# Side-chain replacements in a nanobody against ArsD

Target, the arsenical resistance operon transcriptional repressor ArsD from Bacillota: MENQTKTKIIVYGLKNDAPAQSGGCGCGPEGCGPQATMGEMYDEMVADLSGKMDNLEFEFIDVMENDLDDESEVVDLMKKEFPIPYVQINDKLRFYGGISSQAIYNDITKA

Starting nanobody: QVQLVESGGGLVQPGRSLRLSCAASGYTVSSHRNAWYRQAPGKQRELVASISSKGTTDYADSVKGRFTISRDNGKNTVYLQMNSLKPEDTAVYYCNVLYGLYWGQGTQVTVSS

Predicted structure:
């Protein structure tokens, strides 16, 4: 019997852009290459969490390709200048500024 | 890639008018909320005017009746018509899209005798 309760993970961001705090060349171990886009970061998160957990639903909402509800938490964070991407878990905005598989996993499991 | 380029700022006398332009590329200006903000030296950046994707406009109380936001979809450009300028309107003016996802570099407006 399949479990019908699913954890919904929605990322709001710009599919083809890197997060705002990636503005300079961060010469870490990988050198000075292009930063991953929010879409690429999302895809990596999906792949990682799908290998660790069942009963997840994923969606990426590109904020330039969609109208946003002016009364939503997403718009409220934008008005307060919190940086995208935003990570929403079960209709509550939980994280902003990046996409961390580990932080999302910990939030879902409360481990 | 979204870019916003402001122009039209300058030094003007009180009571005069200026029209600021924000040329947009990488998106269609009619598809999203665009806005003008301003920041005077030593002050917080403040919203001046906005226009939603549906064409609904909103204005700060300090500029109502004097400033008008508009857009020209054929030129993909957002405008701020500033009439009856006062010294307190002196600031760097920035256009942005979608509550600050992208910002222009700003254009200086100085209102002084």
């Amino acid at each position: 019997m399949e479990n019908q309760t699913k954890t919904k993970i929605i990322v709001y961001g710009l599919k083809n852009d890197a997060p705002a705090q990636s503005g300079g060349c961060g010469c870490g171990p990988e050198g000075c290459g292009p930063q991953a886009t929010m879409g690429e970061m999302y895809d990596e998160m999906v792949a990682d969490l799908s290998g660790k957990m069942d009963n997840l639903e994923f969606e990426f909402i590109d904020v330039m390709e969609n109208d946003l509800d002016d009364e939503s938490e997403v718009v409220d964070l934008m008005k307060k200048e919190f940086p995208i991407p935003y990570v929403q878990i079960n209709d509550k905005l939980r994280f902003y500024g990046g996409i961390s598989s580990q932080a999302i996993y910990n939030d879902i499991t409360k481990a | 890639q979204v870019q916003l380029v402001e122009s039209g700022g300058g030094l003007v006398q009180p009571g005069r008018s200026l029209r600021l332009s924000c040329a947009a590329s990488g998106y269609t200006v009619s598809s999203h909320r665009n806005a003008w903000y301003r920041q005077a030296p030593g002050k917080q950046r403040e919203l001046v005017a906005s226009i939603s994707s549906k064409g609904t406009t909103d204005y700060a109380d300090s500029v109502k009746g004097r400033f008008t936001i508009s857009r020209d979809n054929g030129k993909n450009t957002v405008y701020l018509q500033m009439n009856s300028l006062k010294p307190e309107d002196t600031a760097v003016y920035y256009c942005n899209v979608l509550y600050g996802l992208y910002w222009g570099q700003g254009t200086q407006v100085t209102v002084s005798s």

The site on ArsD lay mostly in loops. It combined hydrophobic residues (L14, V63, M64, L68, I84) with acidic and polar ones (D17, E65, N66, D67, D70, E71, E81), while V75, M78 and K79 were helical.

All structures were computed, and every outcome reflects a model's scoring of the predicted interface rather than a measurement. Numbering is sequential along each chain and follows no antibody scheme.

## Step 1: H32M and S53H

H32M in CDR1 with S53H in CDR2 was inferior to the starting design by the score. Neither version could be placed reliably on ArsD, so no contact explained the difference. The starting design was kept.

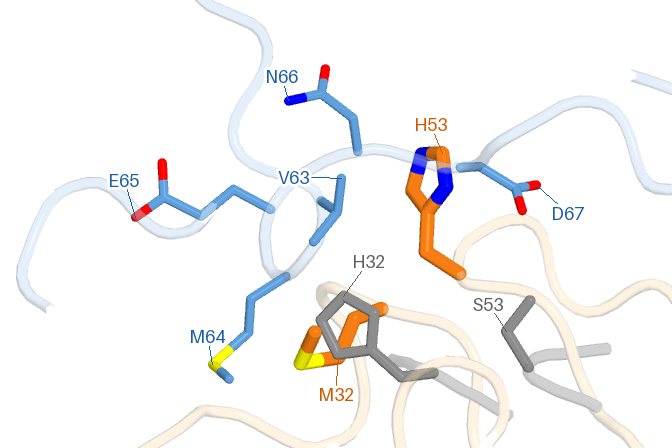
H32M and S53H near target V63, M64 and D67, with old side chains gray, new ones orange and target residues blue. Each close-up shows one of several predicted models, with close polar atoms joined by dashes; a bond that most other predictions lack is treated as absent in the text.

## Step 2: Y99S and L101G

The CDR3 pair Y99S and L101G was predicted to be harmful and was dropped. It removed two large side chains able to cover hydrophobic surface, but the binding mode remained too uncertain to identify a lost contact.

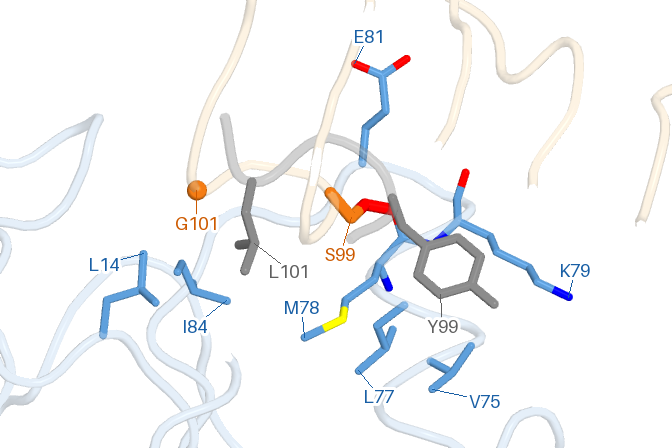
Y99S and L101G with target L14, V75, M78, K79 and I84.

## Step 3: Y27L and L101G

Predicted affinity decreased when Y27L in CDR1 was combined with L101G. The model again settled on no trustworthy arrangement, leaving the cause open and the starting design in place.

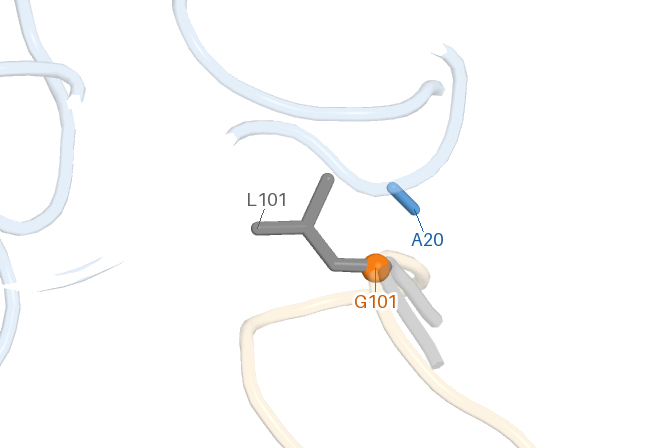
L101G near target A20, with the old binder overlaid on the new pose.

## Step 4: S31R

S31R in CDR1 was predicted to stabilize the complex and gave the best design so far. The previously uncertain pose became well defined, with binder R31 forming a salt bridge to target D67, hydrogen bonding to the backbone of E65 and resting against N66. Arginine probably suited this acidic loop because it offered reach, positive charge and several hydrogen-bond donors, where serine had only a short hydroxyl side chain.

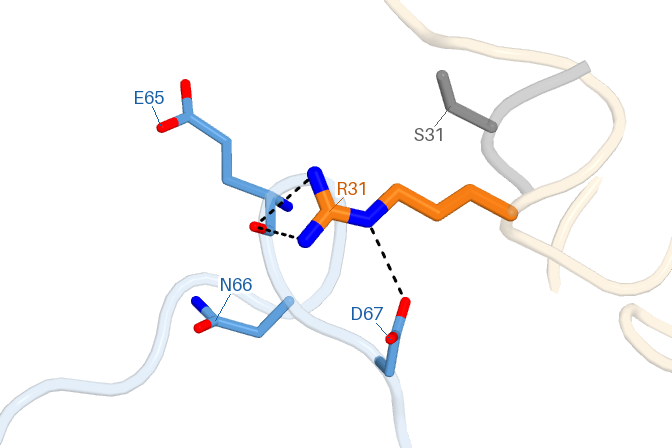
S31R beside target E65, N66 and D67.

## Step 5: S53N and D58E

Together, S53N and D58E in CDR2 were predicted to be neutral, and they were not adopted. Binder position 53 only grazed target D70 as either serine or asparagine, and neither acid at position 58 made a lasting contact with ArsD.

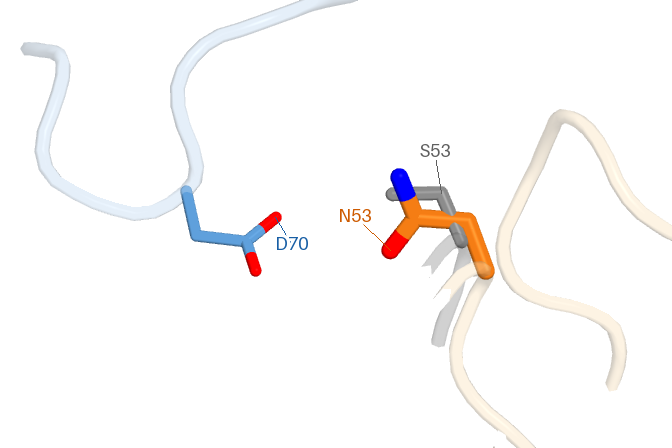
S53N next to target D70.

## Step 6: R33T and L101I

With R33T in CDR1 and L101I in CDR3, predicted affinity increased greatly, and both were carried forward. Binder L101 had lain against target L14, M64 and I84. Isoleucine kept those contacts and also reached V63 and M78. Binder R33 had lacked a stable partner, whereas T33 brushed target D70. Elsewhere, framework R45 gained a salt bridge to target E81.

Isoleucine's branching may have fitted the hydrophobic patch better, and removing an unpaired arginine may have let the nanobody settle. Neither replacement was tested alone.

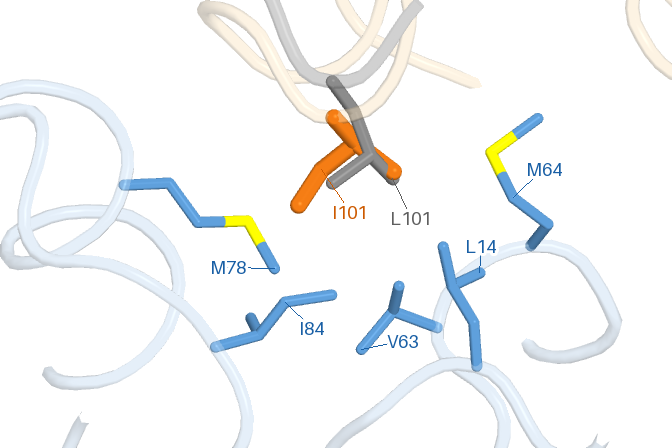
L101I among target L14, V63, M64, M78 and I84.

## Step 7: H32N, V97I and Y102F

The combination of H32N, V97I and Y102F was predicted to be strongly deleterious and was discarded. All three original binder residues had touched target M64. H32 had also hydrogen bonded to its backbone, while Y102 had contacted target L14 and hydrogen bonded to D17. Afterward, no dependable pose remained. Phenylalanine lacks the hydroxyl for such a bond, but disturbed packing around M64 was also a plausible cause.

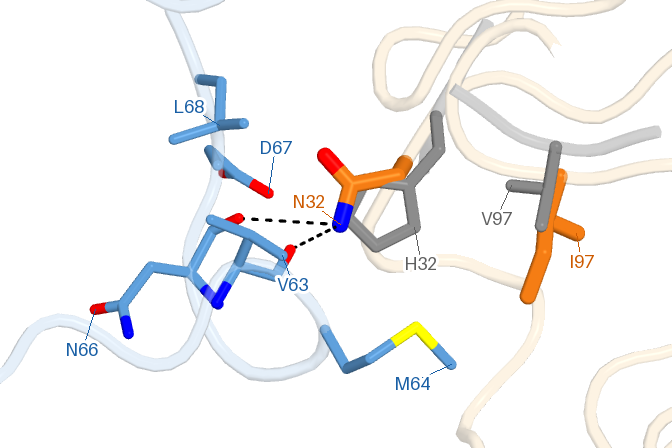
H32N and V97I with target V63, M64, N66 and L68.

## Step 8: S53N

On its own, S53N was predicted to be harmless but brought no gain, so serine stayed. A glancing contact with target D70 gave way to an equally faint one with L68, apparently too peripheral to matter.

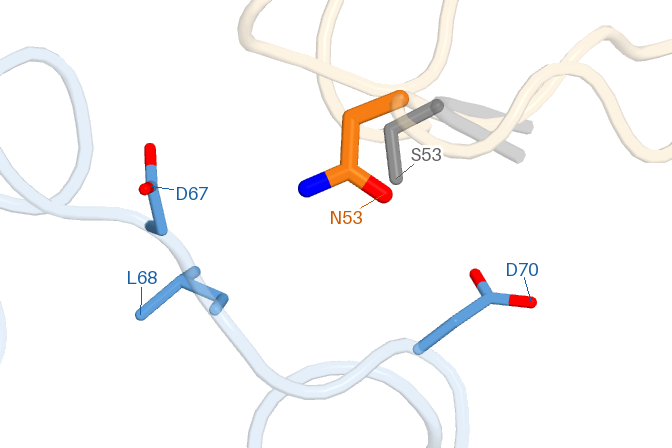
S53N near target D67, L68 and D70.

## Step 9: Y27G and L98T

Y27G with L98T was predicted to destabilize the complex severely, and neither was kept. Binder Y27 had covered target M64, and binder L98 had nestled against V63, M64, L68 and M78. The variant could no longer be positioned with confidence, probably because glycine and threonine offered much less nonpolar surface to this patch.

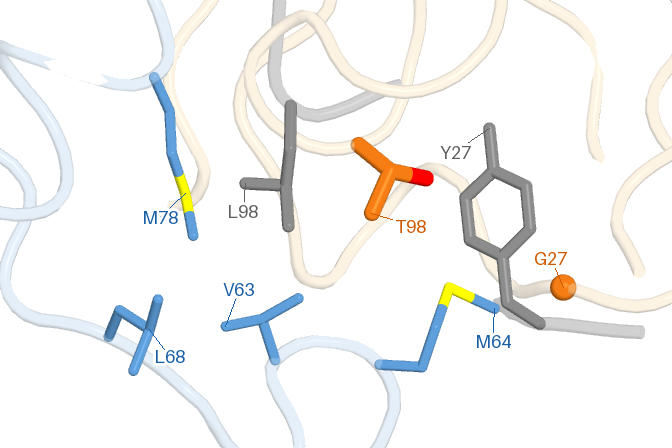
L98T and Y27G with target V63, M64, L68 and M78.

## Step 10: S53N, K54R and T56R

The CDR2 set S53N, K54R and T56R was superior by the score and became part of the best design so far. Binder K54 and T56 had made no persistent target contacts. Now R54 leaned on target D70, R56 formed salt bridges with D70 and E71, and N53 hydrogen bonded to the backbone of L68.

Other binder residues adjusted: S52 packed against target D70, D58 paired with target K79, and Y99 reached target V75, while I101 lost target V63. Since S53N alone had been neutral, the arginines facing the acidic loop were the likelier contributors, although N53 may have helped in their company.

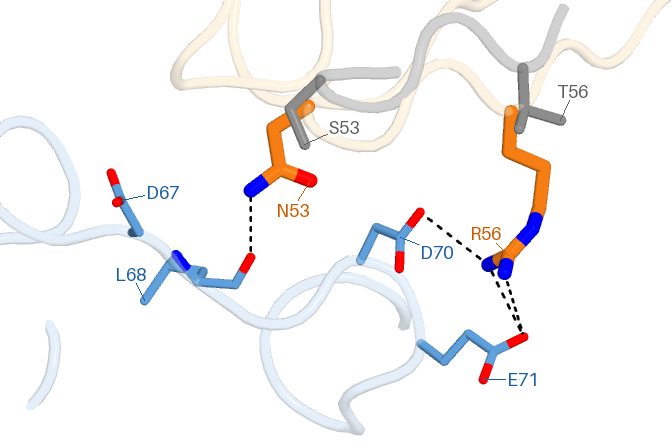
T56R and S53N with target D67, L68, D70 and E71.

## Step 11: H32V, N53I and R54K

Predicted affinity fell sharply with H32V, N53I and R54K, which were rejected. Binder V32 still touched target M64 but lacked histidine's bond to its backbone. I53 lay against target D67 instead of bonding to L68, and K54 only skimmed target D70. Binder R56 also lost its salt bridge to D70. The hydrophobic side chains could not donate hydrogen bonds, which may account for part of the decline.

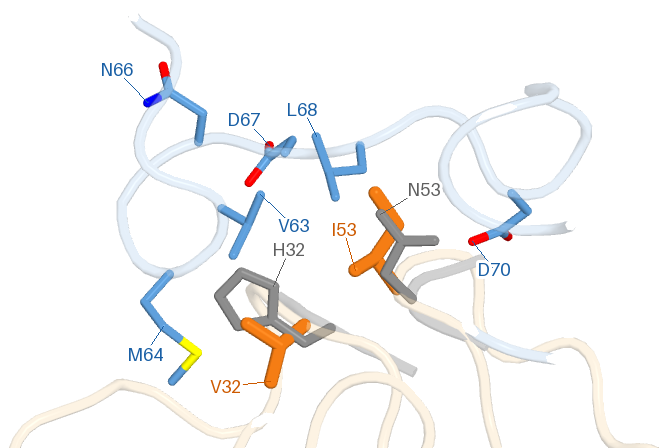
H32V and N53I along target M64, D67, L68 and D70.

## Step 12: N53D

N53D was predicted to be deleterious, so asparagine was retained. The hydrogen bond to the target L68 backbone disappeared, and the new carboxylate sat close to target D70. Binder S52 and R54 both lost their hold on D70. Because aspartate and asparagine are nearly the same size, charge repulsion and the missing donor were the likely causes.

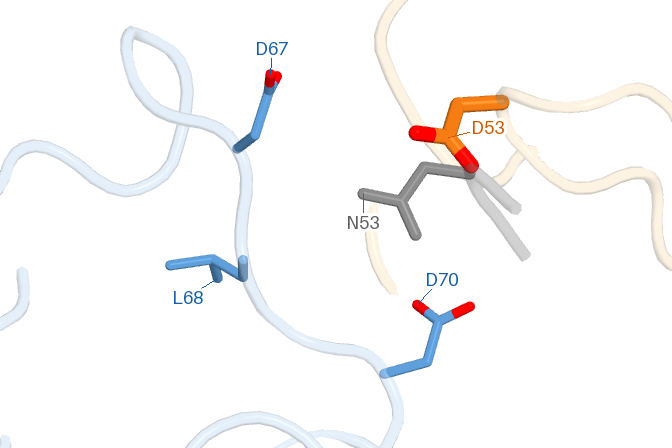
N53D beside target D67, L68 and D70.

## Step 13: V97T

The single replacement V97T in CDR3 was far inferior by the score and was not kept. Both side chains contacted target M64, and the only contact lost was the packing of binder R56 against target E71, which hardly explained so large an effect. Threonine resembles valine in shape, so placing a hydroxyl in nonpolar surroundings may have been costly.

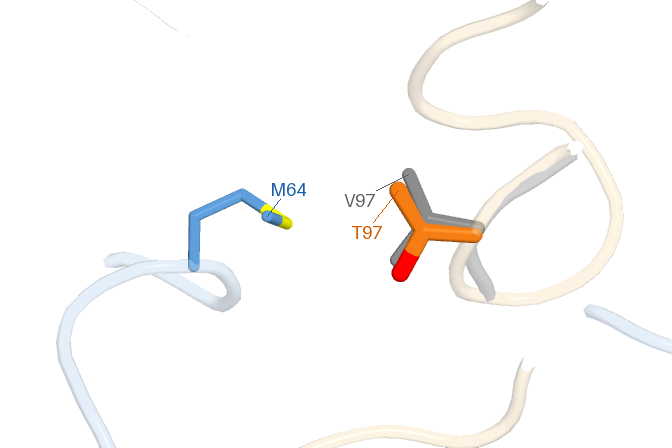
V97T next to target M64.

## Step 14: N53M and I101W

N53M and I101W together were predicted to be very harmful and were set aside. Binder N53 had bonded to the target L68 backbone, and I101 had fitted among target L14, M64, M78 and I84. The variant had no credible pose. Tryptophan may have been too bulky, and methionine could not replace the amide's hydrogen bond, but their effects were not separated.

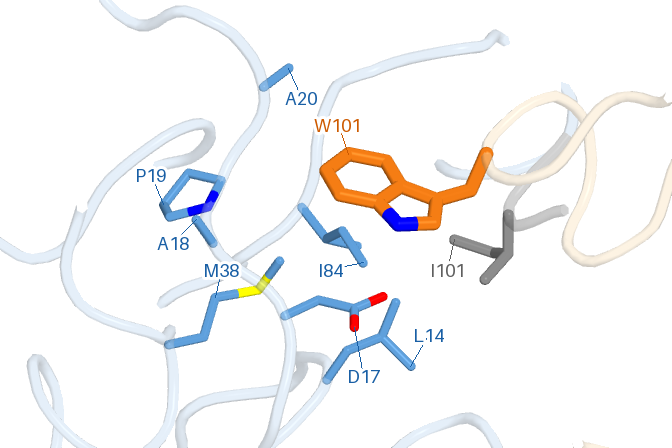
I101W with target L14, D17, P19, M38 and I84.

## Step 15: H32N and V97I

H32N and V97I, this time with Y102 intact, were predicted to destabilize the complex greatly and were dropped. Binder N32 traded histidine's bond to target M64 for backbone bonds to V63, N66 and L68, while I97 still touched M64. However, the pose shifted, breaking the salt bridge from binder R56 to target D70 and the hydrogen bond from binder Y102 to target D17. The new local bonds apparently did not repay the losses elsewhere.

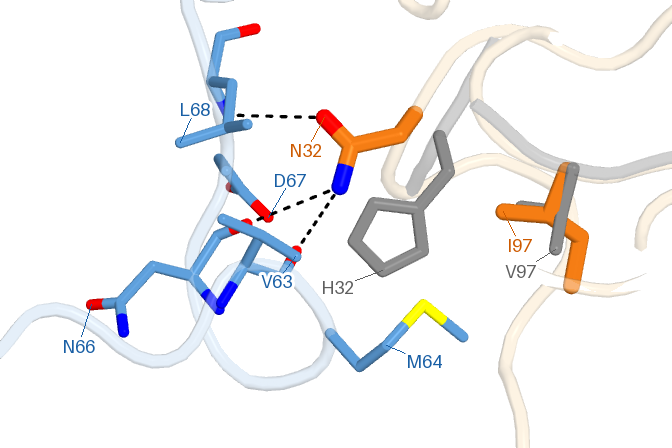
H32N and V97I near target V63, M64, N66 and L68.

## Step 16: L98F and Y99V

L98F with Y99V caused a large decrease in predicted affinity, leaving the best design so far unchanged. The two CDR3 positions roughly swapped partners. Position 98 moved from target V63, L68 and M78 to V75, M78 and K79, which Y99 had covered, while V99 turned to V63 and M64. Binder V97 lost target M64, and I101 lost M64 and M78. New contacts, including those from framework Y37 and L47 to target K79, seemingly could not offset the rearranged hydrophobic packing.

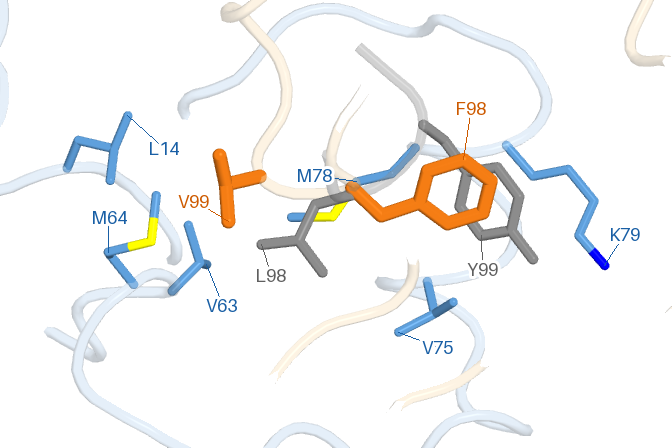
Y99V and L98F with target V63, M64, V75, M78 and K79, the old binder overlaid on the new pose.

## Step 17: R31W, N53D and R56Y

R31W, N53D and R56Y were jointly predicted to be highly deleterious and were not adopted. Binder R31 and R56 had formed salt bridges to target D67, D70 and E71, whereas neither aromatic replacement found a steady partner. Binder D53 lost the backbone bond to target L68 and approached the like-charged D67, and binder S52 and R54 let go of D70. Removing two positive charges while adding a negative one probably undid the match to the acidic loop.

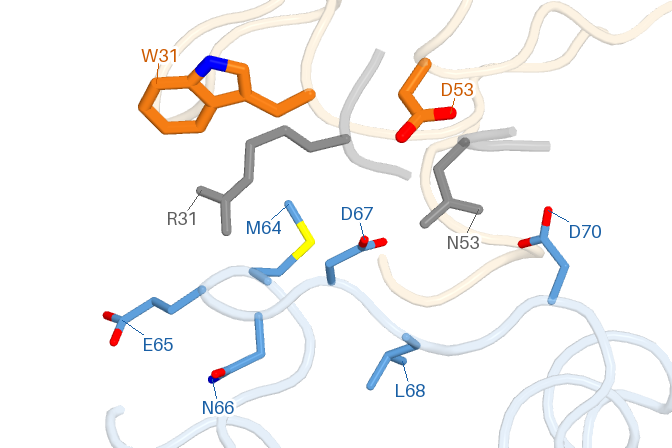
R31W and N53D along target E65, D67, L68 and D70.

## The resulting design: S31R, R33T, S53N, K54R, T56R and L101I

The design from step 10 was the best overall, far superior to the start by the score and with a confidently predicted interface.

Final sequence: QVQLVESGGGLVQPGRSLRLSCAASGYTVSRHTNAWYRQAPGKQRELVASISNRGRTDYADSVKGRFTISRDNGKNTVYLQMNSLKPEDTAVYYCNVLYGIYWGQGTQVTVSS

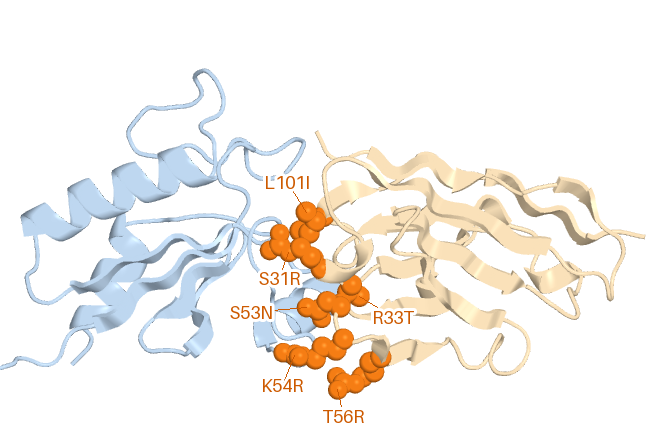
The whole final complex, with ArsD pale blue, the nanobody pale orange and side chains that differ from the start as orange spheres.

## What the predictions favored against ArsD

The predictions favored closely fitted nonpolar side chains over the target patch around M64 and M78. Binder V97, L98 and I101 supplied aliphatic packing, Y99 covered target V75, M78 and K79, and Y27, H32 and Y102 gathered around target M64. H32 also bonded to the M64 backbone, and Y102 to target D17.

Along the acidic loop, they favored positive charges and hydrogen-bond donors: binder R31 facing target D67, R54 and S52 facing D70, R56 bridging D70 and E71, and a neutral N53 reaching the L68 backbone. An acidic binder residue had a place opposite positive charge, as with D58 at target K79.

They disfavored aspartate at binder position 53 and threonine at 97, each tested alone. Evidence from combined replacements also argued against replacing H32, shrinking Y27 and L98, reshaping the L98 and Y99 pair, putting tryptophan at 101, or exchanging R31 and R56 for aromatics.